Designing a minibinder for an Rrf2 family transcriptional regulator

An arginine stands in the middle of the chosen site on this Rrf2 family transcriptional regulator, offering a positive charge and a long flank to pack against. Around it lie other charged side chains and a few hydrophobic ones. The binder has 76 residues, arranged as two helices joined by a loop.

Target sequence: MLSQKTRYAIRALQHLADRYRQGPVPLNEIATRQNIPSKFLTVILSELSREGLVATQRGRDGGYWLALAPVDISYGDIVRLTRGSLALTPCASRFAHESCTNCLPESECRLHRVMLRVRDETAKVLDSISLAEPFAAMDEA

Starting binder: QREREREREREREDRRLYRQLQRKLERLERKFRKRDFSRYGLRFRILRRALEDGSGNSRRFRRLARRIERFAREIQ

Modelled complex:
């Protein structure tokens, strides 16, 4: 499940994407428009800045903006940078070789194969949608 | 039977490529520590996290591999 922090981070990034190249975006604008508690948003924006997703400038005319163009940032990228992995279980990785305690061998574990499919479909969706995608385009079949 | 064998060979090939890409990113990271890399830092982290996550199926993995190779050439 996505944490509350990750959900707020995504909404903040969506807001900054909508304001891309329109100058620094003040904290209060993001907090108000996205309904995020200002104190929590400050923490979130600081973390996004450390990850390099957001740049910031201090002062009266300061604020926040995206470090890359929205088209160059997928939702998969955001989740991996903020959450760490798209996998639902530690074993749902082709290469990372983390088995669960008392697991069956990978070649014999049907749950492992199911979870790999889930991860693959999640990645297919999230890596194909950038912060530049409008809401209407996401509903196309 | 033959389909299963081809799948195993593909998986072995992908695993070898994964290790090669890991080493390539490690070399780039050391290069960044010795030089100003603010321009490339986010793009590097995106690619590293995608590789660590073990991106999708073989086709999607190979696409990621090409992205990493292009990035490495761009920095050179």
């Amino acid at each position: 499940m996505l944490s509350q922090k990750t959900r707020y981070a995504i909404r903040a990034l969506q807001h900054l994407a909508d304001r891309y190249r329109q100058g620094p975006v003040p904290l209060n604008e993001i907090a108000t428009r996205q309904n995020i508690p200002s104190k929590f948003l400050t923490v979130i924006l600081s973390e996004l800045s450390r990850e390099g997703l957001v740049a910031t400038q201090r002062g009266r005319d300061g604020g926040y903006w995206l470090a890359l163009a929205p088209v160059d940032i997928s939702y998969g990228d955001i989740v991996r940078l903020t959450r760490g992995s798209l996998a639902l279980t530690p074993c749902a990785s082709r290469f990372a070789h983390e088995s669960c305690t008392n697991c069956l061998p990978e070649s014999e574990c049907r749950l492992h194969r199911v979870m790999l499919r889930v991860r693959d479909e999640t990645a297919k969706v999230l890596d194909s949608i950038s912060l530049a995608e409008p809401f209407a385009a996401m509903d196309e079949a | 039977q033959r389909e299963r064998e081809r799948e195993r060979e593909r998986e072995r090939e992908d695993r070898r490529l994964y290790r090669q890409l890991q080493r390539k990113l490690e070399r780039l990271e050391r290069k960044f520590r010795k030089r100003d890399f603010s321009r490339y830092g986010l793009r590097f982290r995106i690619l590293r996290r995608a590789l660590e996550d073990g991106s999708g199926n073989s086709r999607r993995f190979r696409r990621l591999a090409r992205r990493i190779e292009r990035f490495a050439r761009e920095i050179q």

Every structure and outcome here comes from a computer model of the interface, and none is measured.

The arginine is target R80, and D53 in the binder's loop starts out paired with it. The binder's first helix runs past target E51, G52, L53 and L68 and also reaches R94 and F95, while its second helix meets A123, K124 and D127. Each trial makes one or more substitutions in the reference, the best design so far, and is compared with it.

What does R19L+D53T do to the starting design?

Prediction: The variant is a far poorer predicted binder, with no reliable pose. Binder R19, in the first helix, has no steady target contact. D53 forms a salt bridge with target R80 and hydrogen bonds to S85 and the backbone of L86. Threonine is uncharged and branched, so it is the likelier culprit, although the substitutions are not separated.

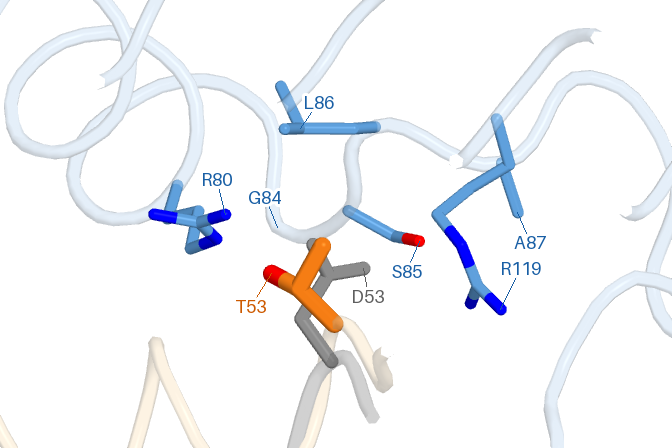
D53T laid onto the earlier pose near target R80, S85 and L86, with the old side chain gray, the new one orange and target residues blue. Here and below, any dashes link polar atoms that lie close in one sampled model; the discussion ignores those that don't recur across predictions.

How does D14N, in the first helix, fare?

Prediction: It ranks far lower, and the model cannot place it with confidence. Binder D14 packs against target R94 and F95 and forms a salt bridge with R94. Asparagine has nearly the same shape but no charge, which suggests that the starting pose depends on that pairing.

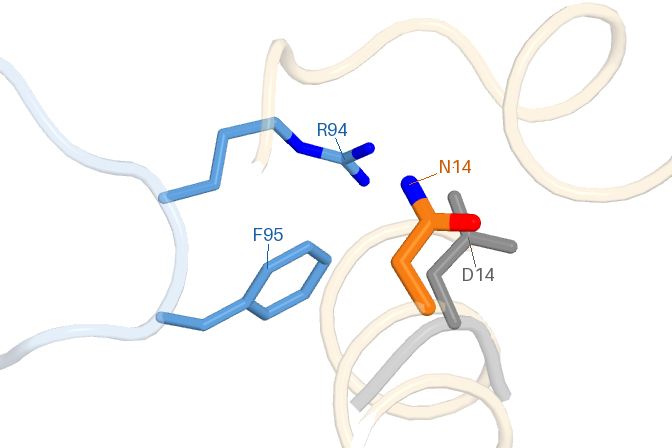
D14N laid onto the earlier pose beside target R94 and F95.

What follows from R45Q+A50S, both in the first helix?

Prediction: The pair is predicted to be harmful, and the pose becomes uncertain. Binder R45 donates a hydrogen bond to the backbone of target E51, and A50 rests against R80. Glutamine shortens the donor and removes its charge, while serine makes a nonpolar contact polar. Either could be responsible.

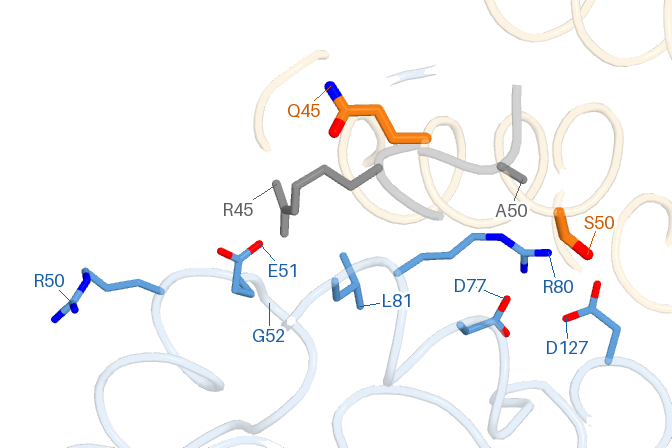
R45Q+A50S with target E51, G52, D77 and R80.

What happens with N57E+R60Y+R63M, spanning the loop and second helix?

Prediction: The modelled interface improves, and this becomes the reference. Binder N57 only grazes the target, whereas E57 forms a salt bridge with target K124. Y60 exchanges the arginine's salt bridge to target D127 for a hydrogen bond and packs on A123 and D127. M63 also lies against D127, where R63 has no steady contact.

The pose shifts too. Binder R43 and R45 gain salt bridges to target D72 and E51, while E11, D14 and R15 lose their polar links to R94. The gain belongs to the three substitutions together.

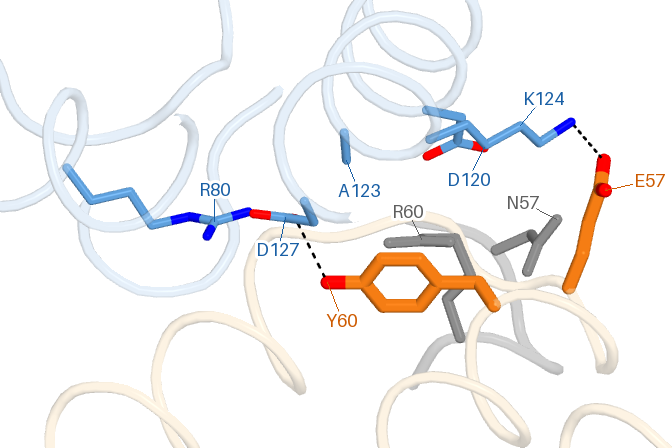
R60Y and N57E with target D120, A123, K124 and D127.

How does L42F+E52V+R67Y compare?

Prediction: It is computed to be very unfavorable, leaving no dependable pose. In the first helix, L42 sits against target G52, L53 and L68, and E52 just brushes R94. In the second, R67 pairs with target D77. A bulky ring at 42 may crowd its neighbors, and tyrosine cannot replace a salt bridge, but the causes are entangled.

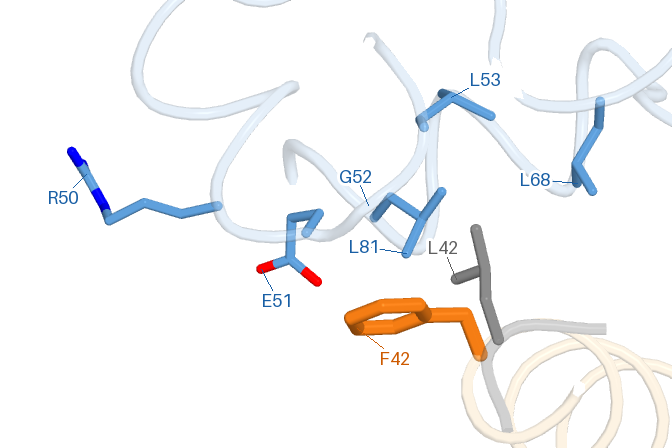
L42F laid onto the earlier pose near target G52, L53 and L68.

What is the effect of E52H+S55Q?

Prediction: This variant ranks much lower, and its placement is unresolved. Binder E52 makes little contact, while S55 in the loop lies against target D120 and K124. Glutamine may be too large there, though the histidine could also contribute.

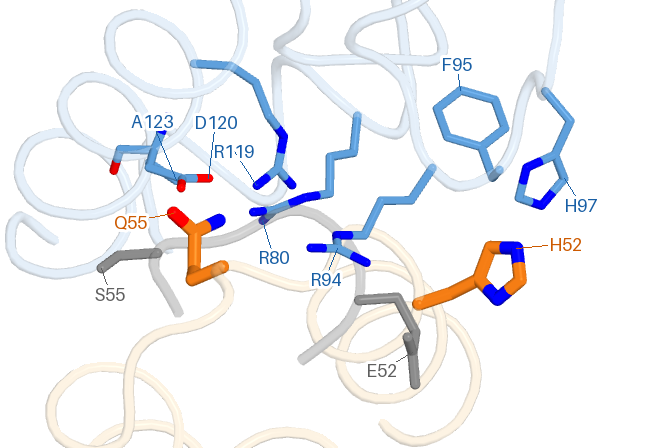
S55Q and E52H with target R94, F95, R119 and D120.

What does D53N do in the loop?

Prediction: The modelled interface deteriorates sharply, and no convincing pose remains. Asparagine is about the size of aspartate and can still form hydrogen bonds, but it cannot make the salt bridge to target R80. This single substitution points to negative charge as a requirement at binder position 53.

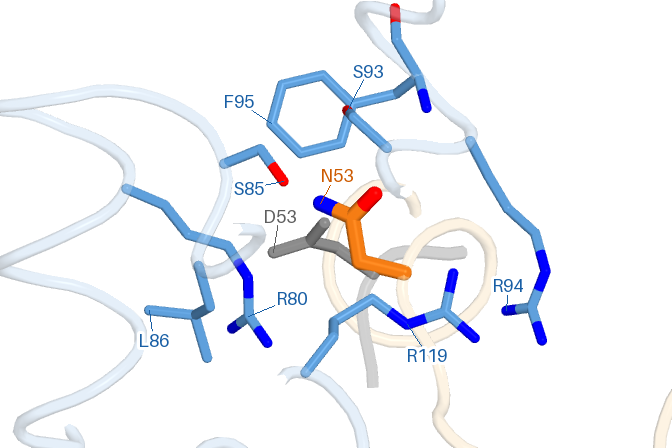
D53N laid onto the earlier pose near target R80, S85, L86 and F95.

And R45Q+D53E?

Prediction: It is a poorer predicted binder, though it holds a pose. Binder E53 keeps the salt bridge to target R80 and the hydrogen bond to S85, but loses the bond to the L86 backbone. Q45 gives up the salt bridge to target E51 and only skims L81. Retaining the charge at 53 seems to soften the damage, while the remaining cost could come from either position.

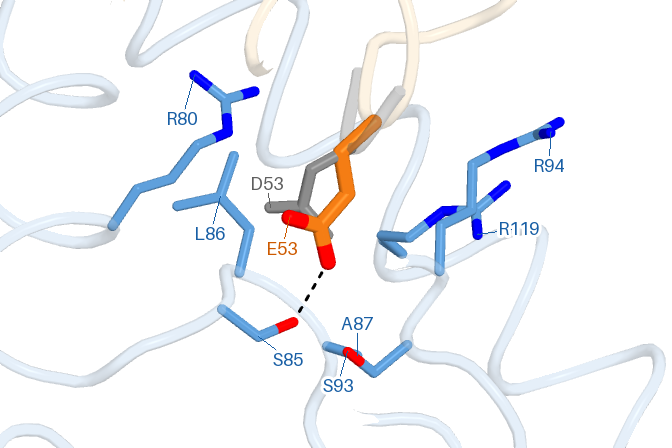
D53E with target R80, S85, L86 and R119.

What comes of L42A+I46L in the first helix?

Prediction: The pair is predicted to be helpful and is carried forward as the reference. Binder A42 keeps contact with target G52 but lets go of L53 and L68. L46 reaches target L53 while retaining the isoleucine's contact with D77, so the packing on L53 passes one turn along the helix. The helix may seat better this way, even though R45 loses its salt bridge to target E51. Neither substitution is tested alone.

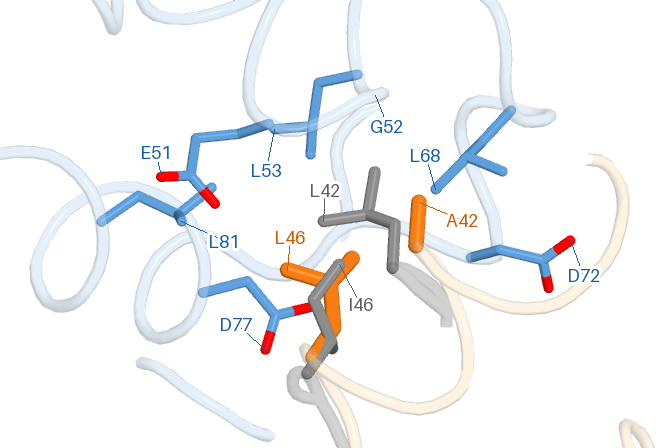
L42A+I46L with target G52, L53, L68 and D77.

What about the neighboring R43A?

Prediction: It ranks far lower. Binder R43 packs against target D72 and forms a salt bridge with it, whereas alanine touches only L68. New packing elsewhere, including binder R70 on target V71, does not compensate, so the charge pair appears important.

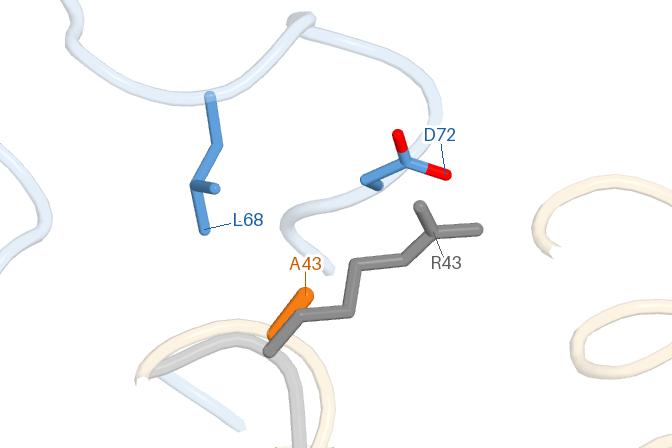
R43A with target L68 and D72.

How does R43A+F71L+I75V fare?

Prediction: The combination is computed to be strongly unfavorable. The salt bridge to target D72 is again missing. Binder positions 71 and 75, in the second helix, have no steady target contact before or after, and R43A alone is enough to produce a drop of this kind.

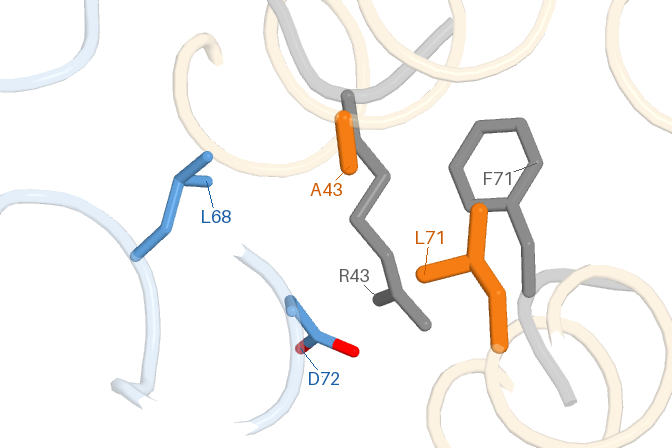
R43A and F71L with target L68 and D72.

What does R59E do early in the second helix?

Prediction: It gives a better predicted binder, the new reference. Binder R59 has no steady contact, but E59 forms a salt bridge with target K124, joining E57 on that lysine. Binder D53 also regains packing on target F95. Replacing a like charge with an opposite one plausibly explains this gain.

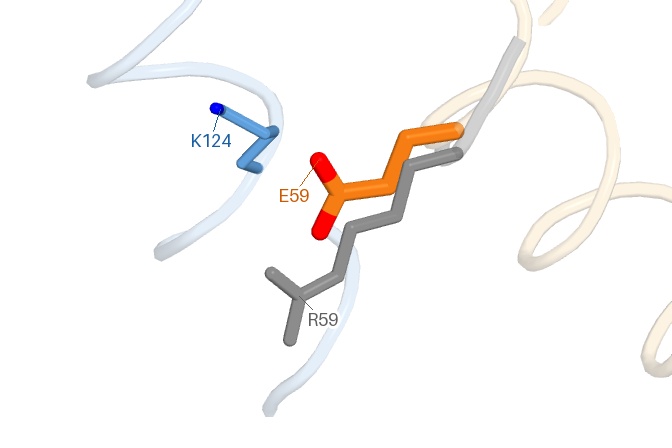
R59E with target K124.

What happens with S55P in the loop?

Prediction: The modelled interface deteriorates. Proline keeps the serine's contact with target D120 and adds K124. However, binder D53 loses its backbone hydrogen bond to target R80 and its bond to S85, and R49 loses a salt bridge to E51. The rigid ring probably bends the loop away from the shape D53 needs.

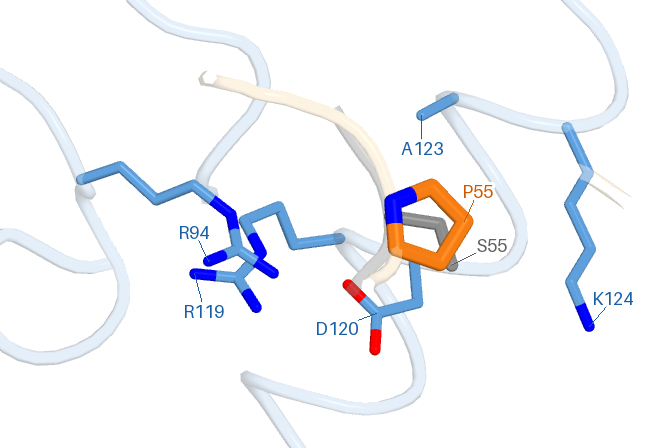
S55P with target R119, D120, A123 and K124.

How does E26D, in the first helix, compare?

Prediction: It is predicted to be harmless, ranking about level with the reference, which stays. Neither side chain makes steady contact with the target, and the charge is unchanged.

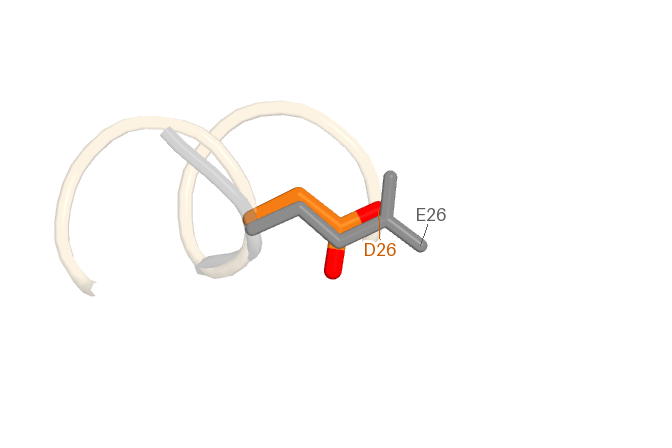
E26D, with no target residue close enough to be drawn.

What follows from R67L in the second helix?

Prediction: The variant is a much poorer predicted binder. Binder R67 forms a salt bridge with target D77, while leucine finds no steady partner. The pose shifts, and D53 loses its backbone bond to target R80 and its packing on F95. The arginine seems to help position the whole binder, and its loss may also contribute to the earlier R67Y result.

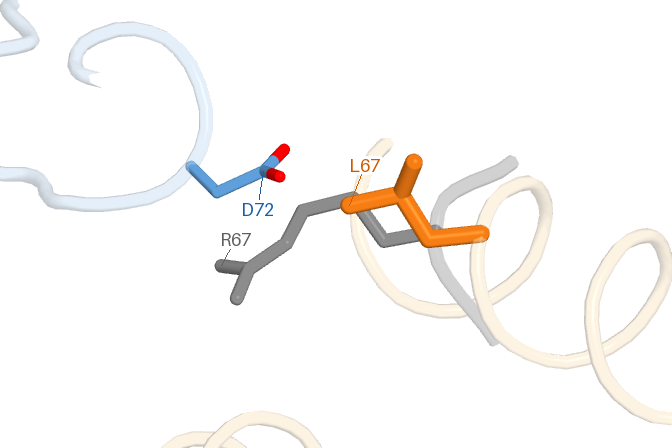
R67L, with the old binder laid onto the new pose, near target D72.

What is the effect of E57A in the loop?

Prediction: It is predicted to be very harmful. Binder E57 pairs with target K124 while lying close to the like charge of D120. Alanine relieves that repulsion but loses the salt bridge and hardly reaches the target. D53 also loses its backbone bond to target R80. The glutamate appears worth its awkward neighbor, even with E59 present.

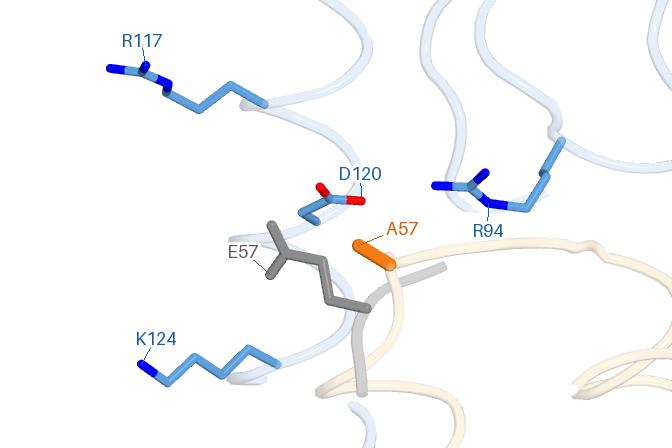
E57A with target R94, D120 and K124.

How does L46Q fare in the first helix?

Prediction: It ranks far below the reference. Binder Q46 still touches target D77 but no longer packs on L53. With alanine at 42, little else covers that leucine, and a polar amide is probably a poor partner for it.

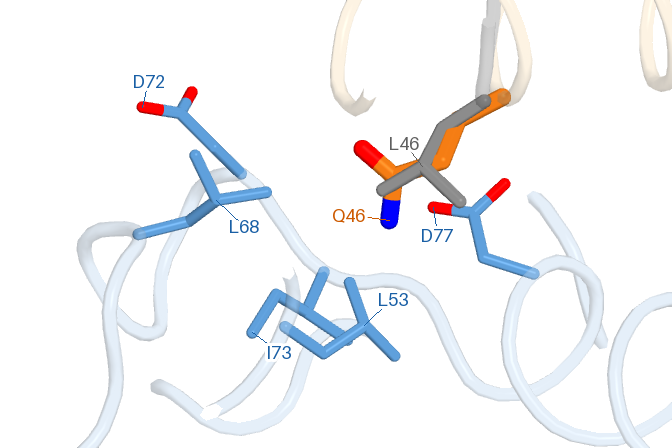
L46Q with target L53, L68 and D77.

What does R43A+S55P do?

Prediction: The pair is computed to be unfavorable. Binder A43 loses the salt bridge to target D72, and with P55 in the loop, D53 again loses hydrogen bonds to R80 and S85. The drop is milder than for R43A alone against an earlier reference, which the contacts do not explain.

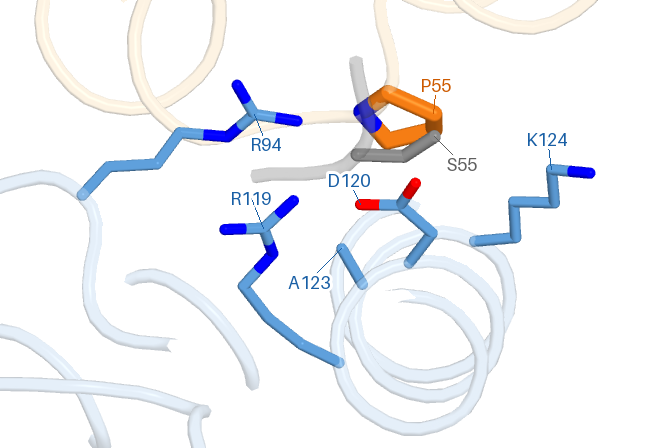
S55P with target R119, D120, A123 and K124.

The best design overall carries L42A+I46L+N57E+R59E+R60Y+R63M. It is a far better predicted binder than the starting design, and its interface is modelled with confidence.

Final binder: QREREREREREREDRRLYRQLQRKLERLERKFRKRDFSRYGARFRLLRRALEDGSGESEYFRMLARRIERFAREIQ

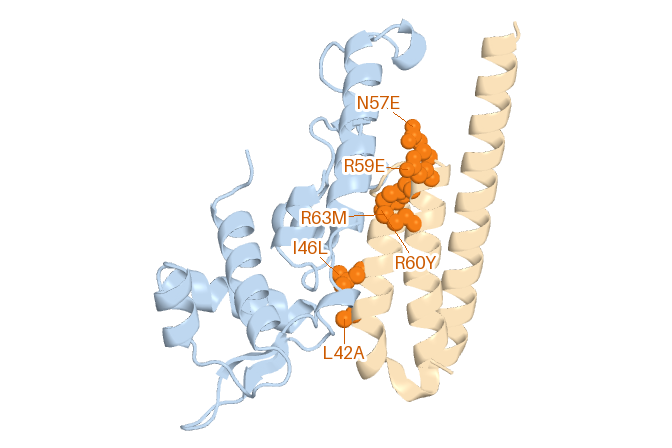
The final complex, with the target pale blue, the binder pale orange and the side chains that differ from the start as orange spheres.

What does this target want from a binder?

The predictions favor well-placed opposite charges. At the center, binder position 53 does best as aspartate, pairing with target R80 and hydrogen bonding to S85 and the L86 backbone. Arginines at binder positions 43 and 67 meet target D72 and D77, and glutamates at 57 and 59 meet K124.

For packing, the predictions favor leucine at binder position 46 against target L53, alongside a small alanine at 42. Tyrosine at 60 and methionine at 63 cover target D127, although their separate contributions are unknown. Serine at 55 suits the loop, and arginine at 45 is worth keeping on weaker evidence, since it is only ever changed in pairs.

The predictions argue against removing the charge at binder position 43, 53, 57 or 67, putting a polar side chain at 46, or stiffening the loop with proline at 55. Added contacts elsewhere do not make up for disturbing these positions in the modelled complex.